# Nanobody swaps against an AsnC/Lrp domain protein

The target is a transcription regulator AsnC/Lrp ligand binding domain-containing protein from Chloroflexota.

Target sequence: MTKKAFVLINTAEGKAREVSDSIKQRNGVVSAHTVTGPYDVIAVVEAEDFTEMGNIVTAKIAHISGVDRWTVCAEHH

Starting nanobody, numbered sequentially: QVQLVESGGGLVQAGGSLTLSCVASGRIDSTYTMGWFRQAPGKEREFVAAIRWSDGTTNYADSVKGRFTISRDDAKNTVYLQMNSLKPEETAVYYCAAIPFPLGRVYSKRDIYWGQGTQVTVSS

Predicted complex (target, then binder):
């Protein structure tokens, strides 16, 4: 069963587009978007379970140059 | 504050086996996931394997499933990566990481702990 999460990201100044473009290319990332408001990029991530979701975020998002902060919000029904 | 020290890297022939160890300083919080990543020359760092500290749930990259096994020893604060049937393309620096995970918190890059890396070279 696939789980979905929204990763809310703040980037270094001026880096939102670069970070969004880099994140879009990663397996497990459904989409990534530059946005207005208190965050700079929102990524949509799908994984089989919470452990894999955490690994996707850390392996494919959190270490990217320009990512300063993130929070993972699991989809709630 | 967590410090991670990898060991066990070295030179091995294709088809061979190697075990990596990662020792963490202090007690690992049950909310952590421990993982192994690798970076080959000229390539981006990639995920290899992870183990959730609280329940031992494991995950593997597709390219290593069936050949690599991640395990832990709580008493020693140590994570192991058993690598079997090694291929030349798996030559890389292997990094241990500690990833705090529950959802809903704000994390920063300063919350991820990385080891220094250990070189694995697989000769053909």

All structures and outcomes here are computed rather than measured, with each effect judged from a predicted interface.

## 1. Phe101Leu

Problem: What does Phe101Leu do in the binder's CDR3 loop?

Solution: The swap is predicted to be neutral, so the start remains the parent sequence. Phe101 rests against target Phe50 and Gly54, while leucine meets Thr51 and Gly54. Another sizeable hydrophobic side chain seems able to cover this helix.

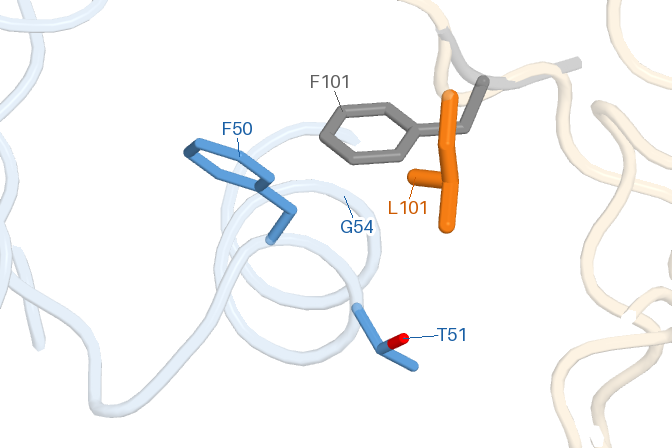
Phe101Leu, with the old side chain gray, the new one orange, and target Phe50, Thr51 and Gly54 blue. The close-ups each come from a single predicted structure, whose polar contacts are dashed; the description keeps to bonds found in a majority of the models.

## 2. Leu103Trp + Tyr107Val + Lys109Met

Problem: How does CDR3 respond to Leu103Trp + Tyr107Val + Lys109Met?

Solution: The design underperforms in silico and is dropped. In the parent sequence, Leu103 touches target Phe50, Val72 and Ala74, Tyr107 lies against target Trp70, and Lys109 forms a salt bridge with target Asp68. Methionine cannot supply that charge, but without a reliable pose the cause stays open.

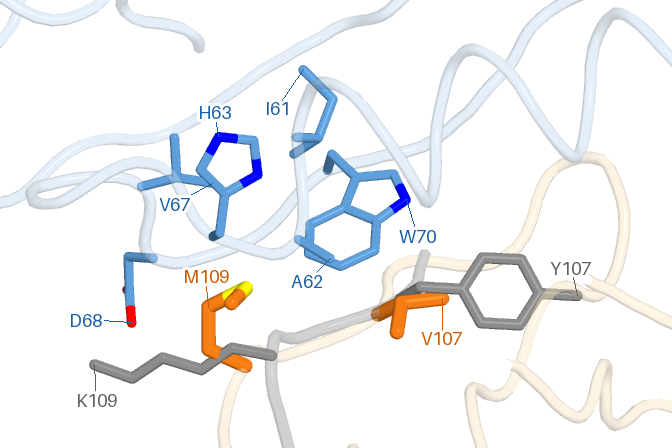
Lys109Met and Tyr107Val near target Ala62, Asp68 and Trp70.

## 3. Phe101Ser + Gly104Ser + Ser108Val

Problem: What follows from Phe101Ser + Gly104Ser + Ser108Val, all in CDR3?

Solution: Binding is predicted to be worse, and the parent sequence stays. Before the swaps, Phe101 covers target Phe50 and Gly54, Gly104 pairs with the backbone of target Val72, and Ser108 only grazes the surface. Losing hydrophobic cover may hurt, although the new complex is too uncertain to show this.

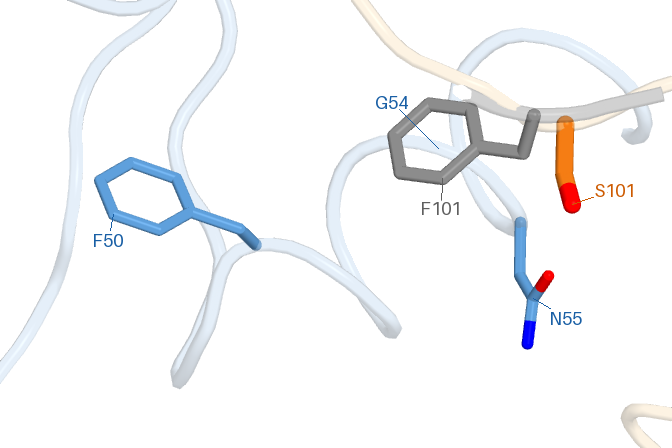
Phe101Ser beside target Phe50, Gly54 and Asn55.

## 4. Asn59Asp + Tyr107Phe

Problem: How does Asn59Asp + Tyr107Phe fare?

Solution: The pair is predicted to be harmful and is set aside. Asn59 in CDR2 hydrogen-bonds to target Asp49 and touches Glu52, so an aspartate could be repelled by both. Phenylalanine removes the hydroxyl from the ring lying against target Trp70. No dependable pose emerges, and neither swap is isolated.

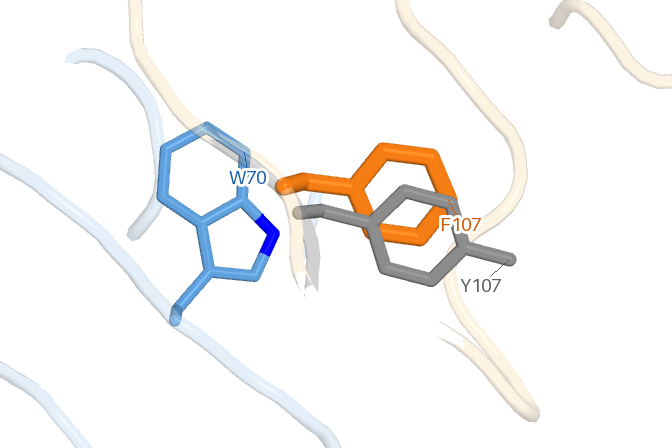
Tyr107Phe next to target Trp70.

## 5. Thr33Gln + Val106Thr

Problem: What is the effect of Thr33Gln + Val106Thr?

Solution: This design is predicted to bind far better and becomes the parent sequence. In CDR1, Thr33 hardly reaches the target, whereas Gln33 rests on target Thr58. In CDR3, Thr106 keeps valine's contact with target Arg69 and adds a hydrogen bond to Thr71, although binder Arg105 loses its own bond there. A hydroxyl on a valine-sized side chain plausibly suits this polar strand, but the swaps share the result.

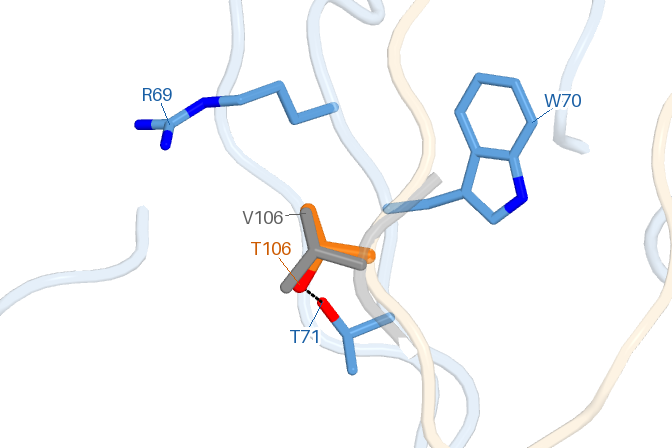
Val106Thr with target Arg69, Trp70 and Thr71.

## 6. Thr57Ile

Problem: What does Thr57Ile do in CDR2?

Solution: It is predicted to be helpful and is carried forward. Threonine only brushes target Thr51, while isoleucine packs against it, probably because its longer nonpolar side chain closes the gap. Elsewhere, binder Asn59 gains a hydrogen bond to the backbone of target Asn55, and binder Arg52 loses one to target Thr51.

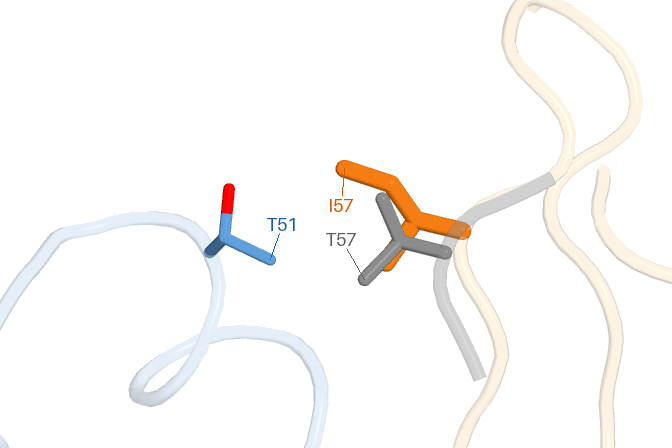
Thr57Ile beside target Thr51.

## 7. Ser108Arg

Problem: How does Ser108Arg in CDR3 compare with the parent sequence?

Solution: It underperforms in silico and is not kept. Serine makes little contact, whereas arginine presses against target Arg69. Repulsion between the two positive charges is the likely cost.

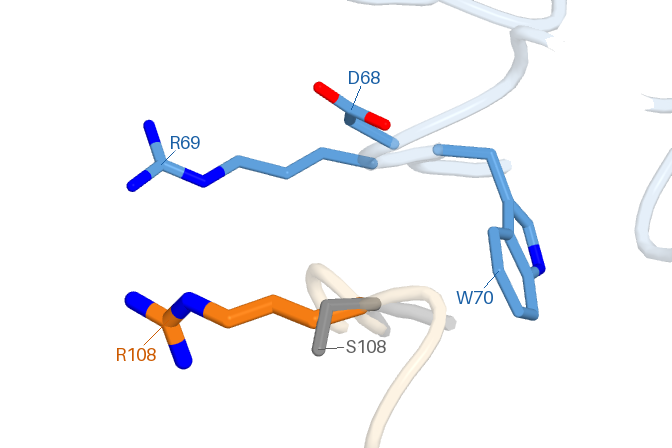
Ser108Arg near target Asp68, Arg69 and Trp70.

## 8. Pro102Leu + Arg105Ser

Problem: What happens with Pro102Leu + Arg105Ser in CDR3?

Solution: The design outperforms the parent sequence in silico and replaces it. Pro102 touches target Gly54, Val57 and Val72, yet Leu102 has no lasting contact, and binder position 105 stays peripheral. Elsewhere, binder Gln33 and Arg52 gain hydrogen bonds to target Asn55 and Thr51, respectively. The loop may settle differently without proline, but the local contacts do not explain the gain.

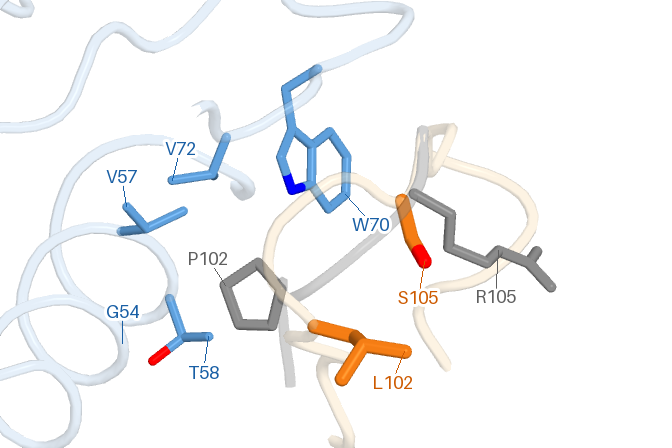
Pro102Leu and Arg105Ser with target Gly54, Val57, Trp70 and Val72.

## 9. Gln33Asn + Ser105Asn

Problem: Where does Gln33Asn + Ser105Asn lead?

Solution: The design is predicted to bind far worse and is discarded. Gln33 hydrogen-bonds to target Asn55 and Thr58, while the shorter Asn33 bonds only to Thr58. Asn105, like serine, skims the target strand, and binder Leu103 loses target Ala74. These small shifts do not clearly account for so large a drop.

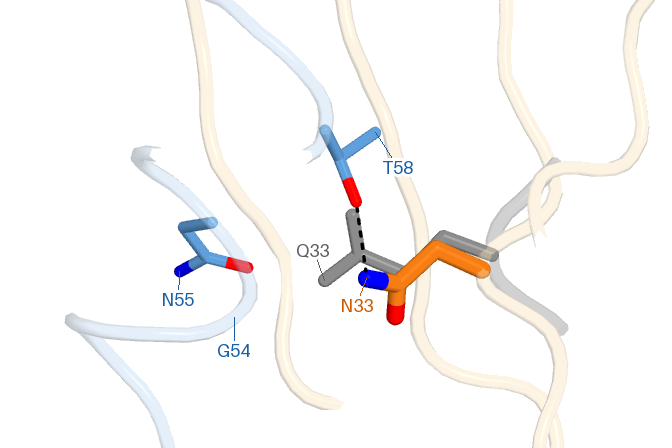
Gln33Asn facing target Gly54, Asn55 and Thr58.

## 10. Arg52Gly + Ser108Trp

Problem: What comes of Arg52Gly + Ser108Trp?

Solution: The pair is predicted to be harmful, leaving the parent sequence unchanged. Glycine gives up the hydrogen bond and packing that Arg52 in CDR2 makes with target Thr51. Trp108 touches target Arg69, as serine now does, and framework Glu44 loses its salt bridge to target Arg26. The lost polar contacts may matter, though either swap could be responsible.

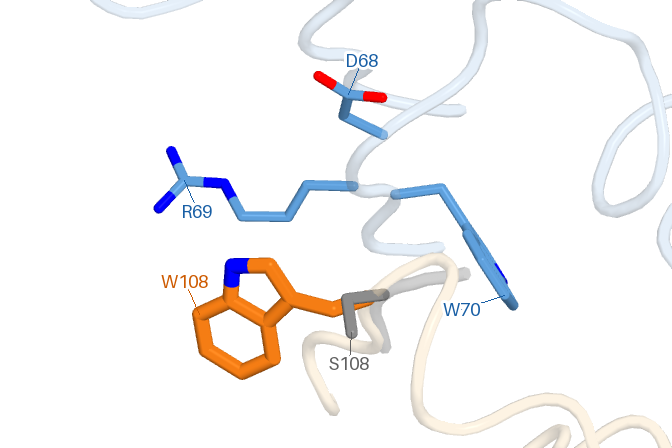
Ser108Trp beside target Asp68, Arg69 and Trp70.

## 11. Gly104Met + Thr106Phe

Problem: How does CDR3 take Gly104Met + Thr106Phe?

Solution: The design underperforms by a wide margin in silico and is dropped. Met104 retains the backbone bond to target Val72. Phe106 lies against target Tyr39, Arg69 and Thr71 but lacks threonine's hydrogen bond to Thr71, and binder Leu103 loses target Ala74. Extra bulk along this strand seems a poor substitute for a close polar fit.

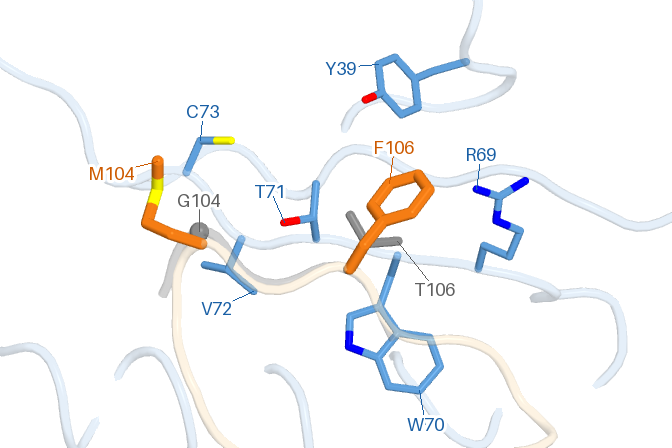
Thr106Phe and Gly104Met with target Tyr39, Arg69, Thr71 and Val72.

## 12. Lys109Trp

Problem: What does Lys109Trp do in CDR3?

Solution: It is predicted to be very harmful and is rejected. Lysine holds target Asp68 through both a salt bridge and a backbone hydrogen bond. Tryptophan makes neither, and framework contacts with target Arg26 and His63 also disappear. Lys109 therefore appears to anchor this end of the loop.

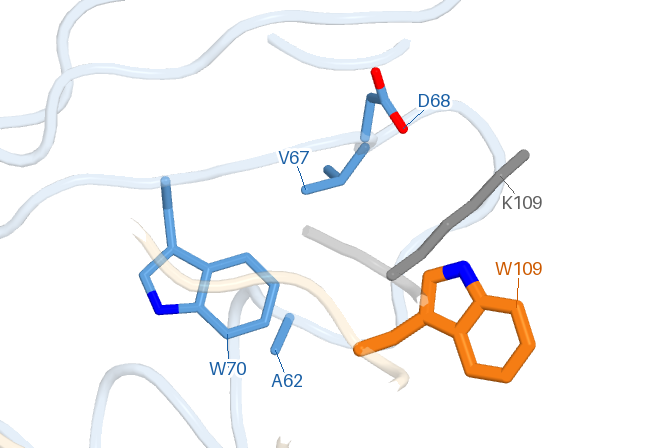
Lys109Trp near target Ala62, Val67, Asp68 and Trp70.

## 13. Gln33Thr + Tyr107Gln

Problem: What is the result of Gln33Thr + Tyr107Gln?

Solution: Predicted binding is about the same, so the parent sequence stays. Thr33 gives up the hydrogen bonds to target Asn55 and Thr58. Gln107 preserves tyrosine's backbone bond and packing with target Trp70. Both swaps could be harmless, or their effects could cancel.

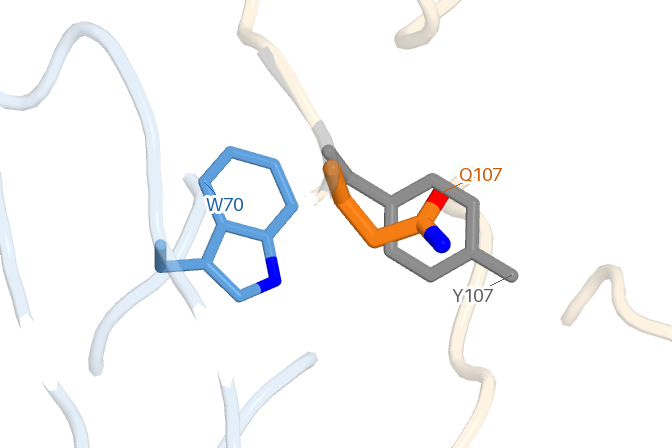
Tyr107Gln against target Trp70.

## 14. Gln33Thr

Problem: What does Gln33Thr do alone?

Solution: Restoring the starting threonine is predicted to be helpful, and the swap is kept. Thr33 scarcely meets target Thr58 and lacks glutamine's hydrogen bonds, so the contacts do not explain the gain. By comparison, Tyr107Gln probably carries a cost in design 13, and Val106Thr may be the useful swap in design 5.

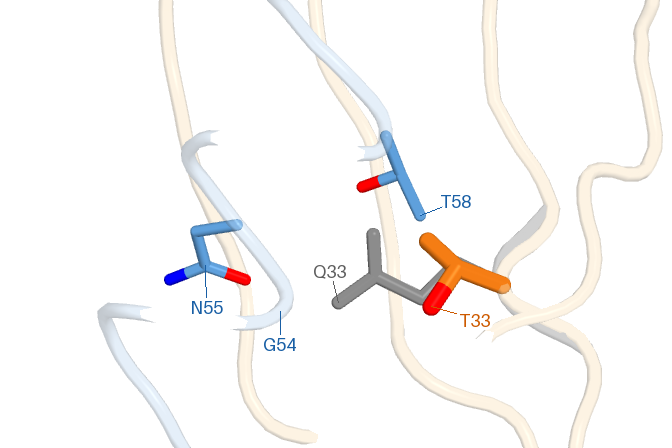
Gln33Thr near target Gly54, Asn55 and Thr58.

## 15. Thr31Asn + Met34Ile + Leu102Arg

Problem: How does Thr31Asn + Met34Ile + Leu102Arg, spanning CDR1 and CDR3, fare?

Solution: The design is predicted to bind better and becomes the parent sequence. None of these positions holds a consistent target contact before or after. An indirect effect on loop shape is possible, but no single swap can be credited.

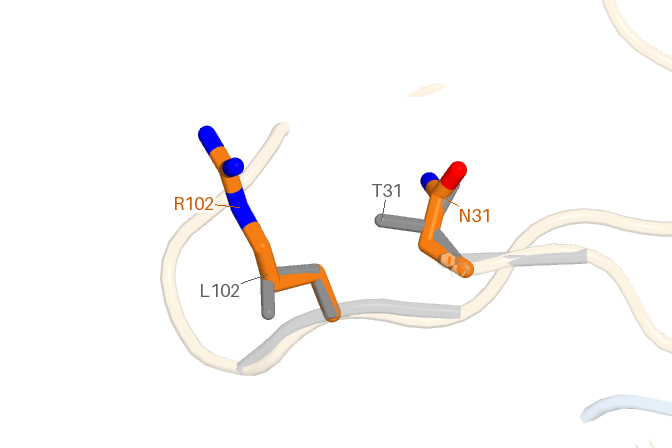
Thr31Asn and Leu102Arg, with no target residue close enough to draw.

## 16. Ile99Val + Phe101Glu

Problem: What follows from Ile99Val + Phe101Glu in CDR3?

Solution: Predicted binding is far worse, and the swaps are not kept. Val99 still touches target Thr58. Phe101 now covers target Met53, Gly54, Val57 and Val72, of which glutamate retains only Gly54. Placing a charge on this hydrophobic patch is the likelier cause, although it is not tested alone.

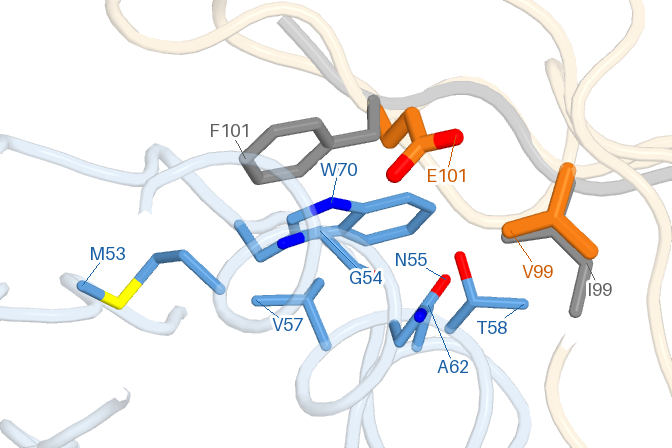
Phe101Glu and Ile99Val with target Met53, Gly54, Val57 and Thr58.

## What this target wants from a binder

The best overall is design 15, which far outperforms the start in silico and has a confidently predicted interface. It carries Thr31Asn + Met34Ile + Thr57Ile + Pro102Arg + Arg105Ser + Val106Thr.

Final sequence: QVQLVESGGGLVQAGGSLTLSCVASGRIDSNYTIGWFRQAPGKEREFVAAIRWSDGITNYADSVKGRFTISRDDAKNTVYLQMNSLKPEETAVYYCAAIPFRLGSTYSKRDIYWGQGTQVTVSS

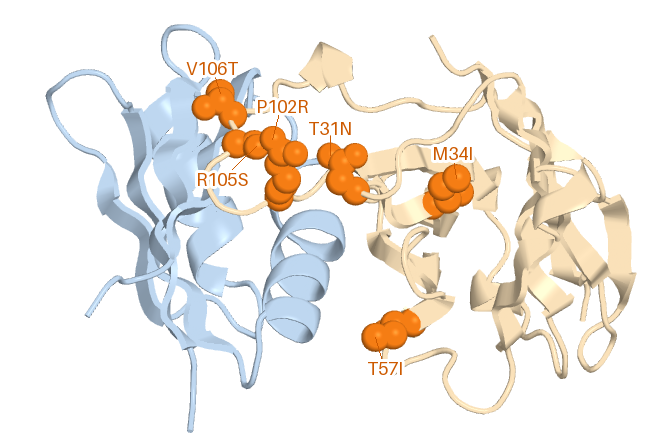
The final complex, with the target pale blue, the binder pale orange and side chains that differ from the start as orange spheres.

The predictions favor a CDR3 that runs along the target's strand, with binder Gly104, Tyr107 and Lys109 pairing backbone to backbone with target Val72, Trp70 and Asp68. Along this stretch of the binder, they prefer a positive charge at 109, a small hydroxyl side chain at 106 and probably an aromatic ring at 107.

Hydrophobic side chains at binder positions 101 and 103 suit the patch around target Phe50, Val57 and Val72. Binder Ile57 and Arg52 engage target Thr51 through packing and a hydrogen bond, while framework Glu44 pairs with target Arg26.

The predictions disfavor arginine at binder position 108, beside target Arg69, and tryptophan in place of Lys109. Less certainly, because those swaps come in combination, they argue against acidic residues at binder positions 59 and 101, bulk at 104 and 106, and removing Arg52. Extra hydrogen bonds are no guarantee of a gain: at binder position 33, threonine outperforms the better-connected glutamine in silico.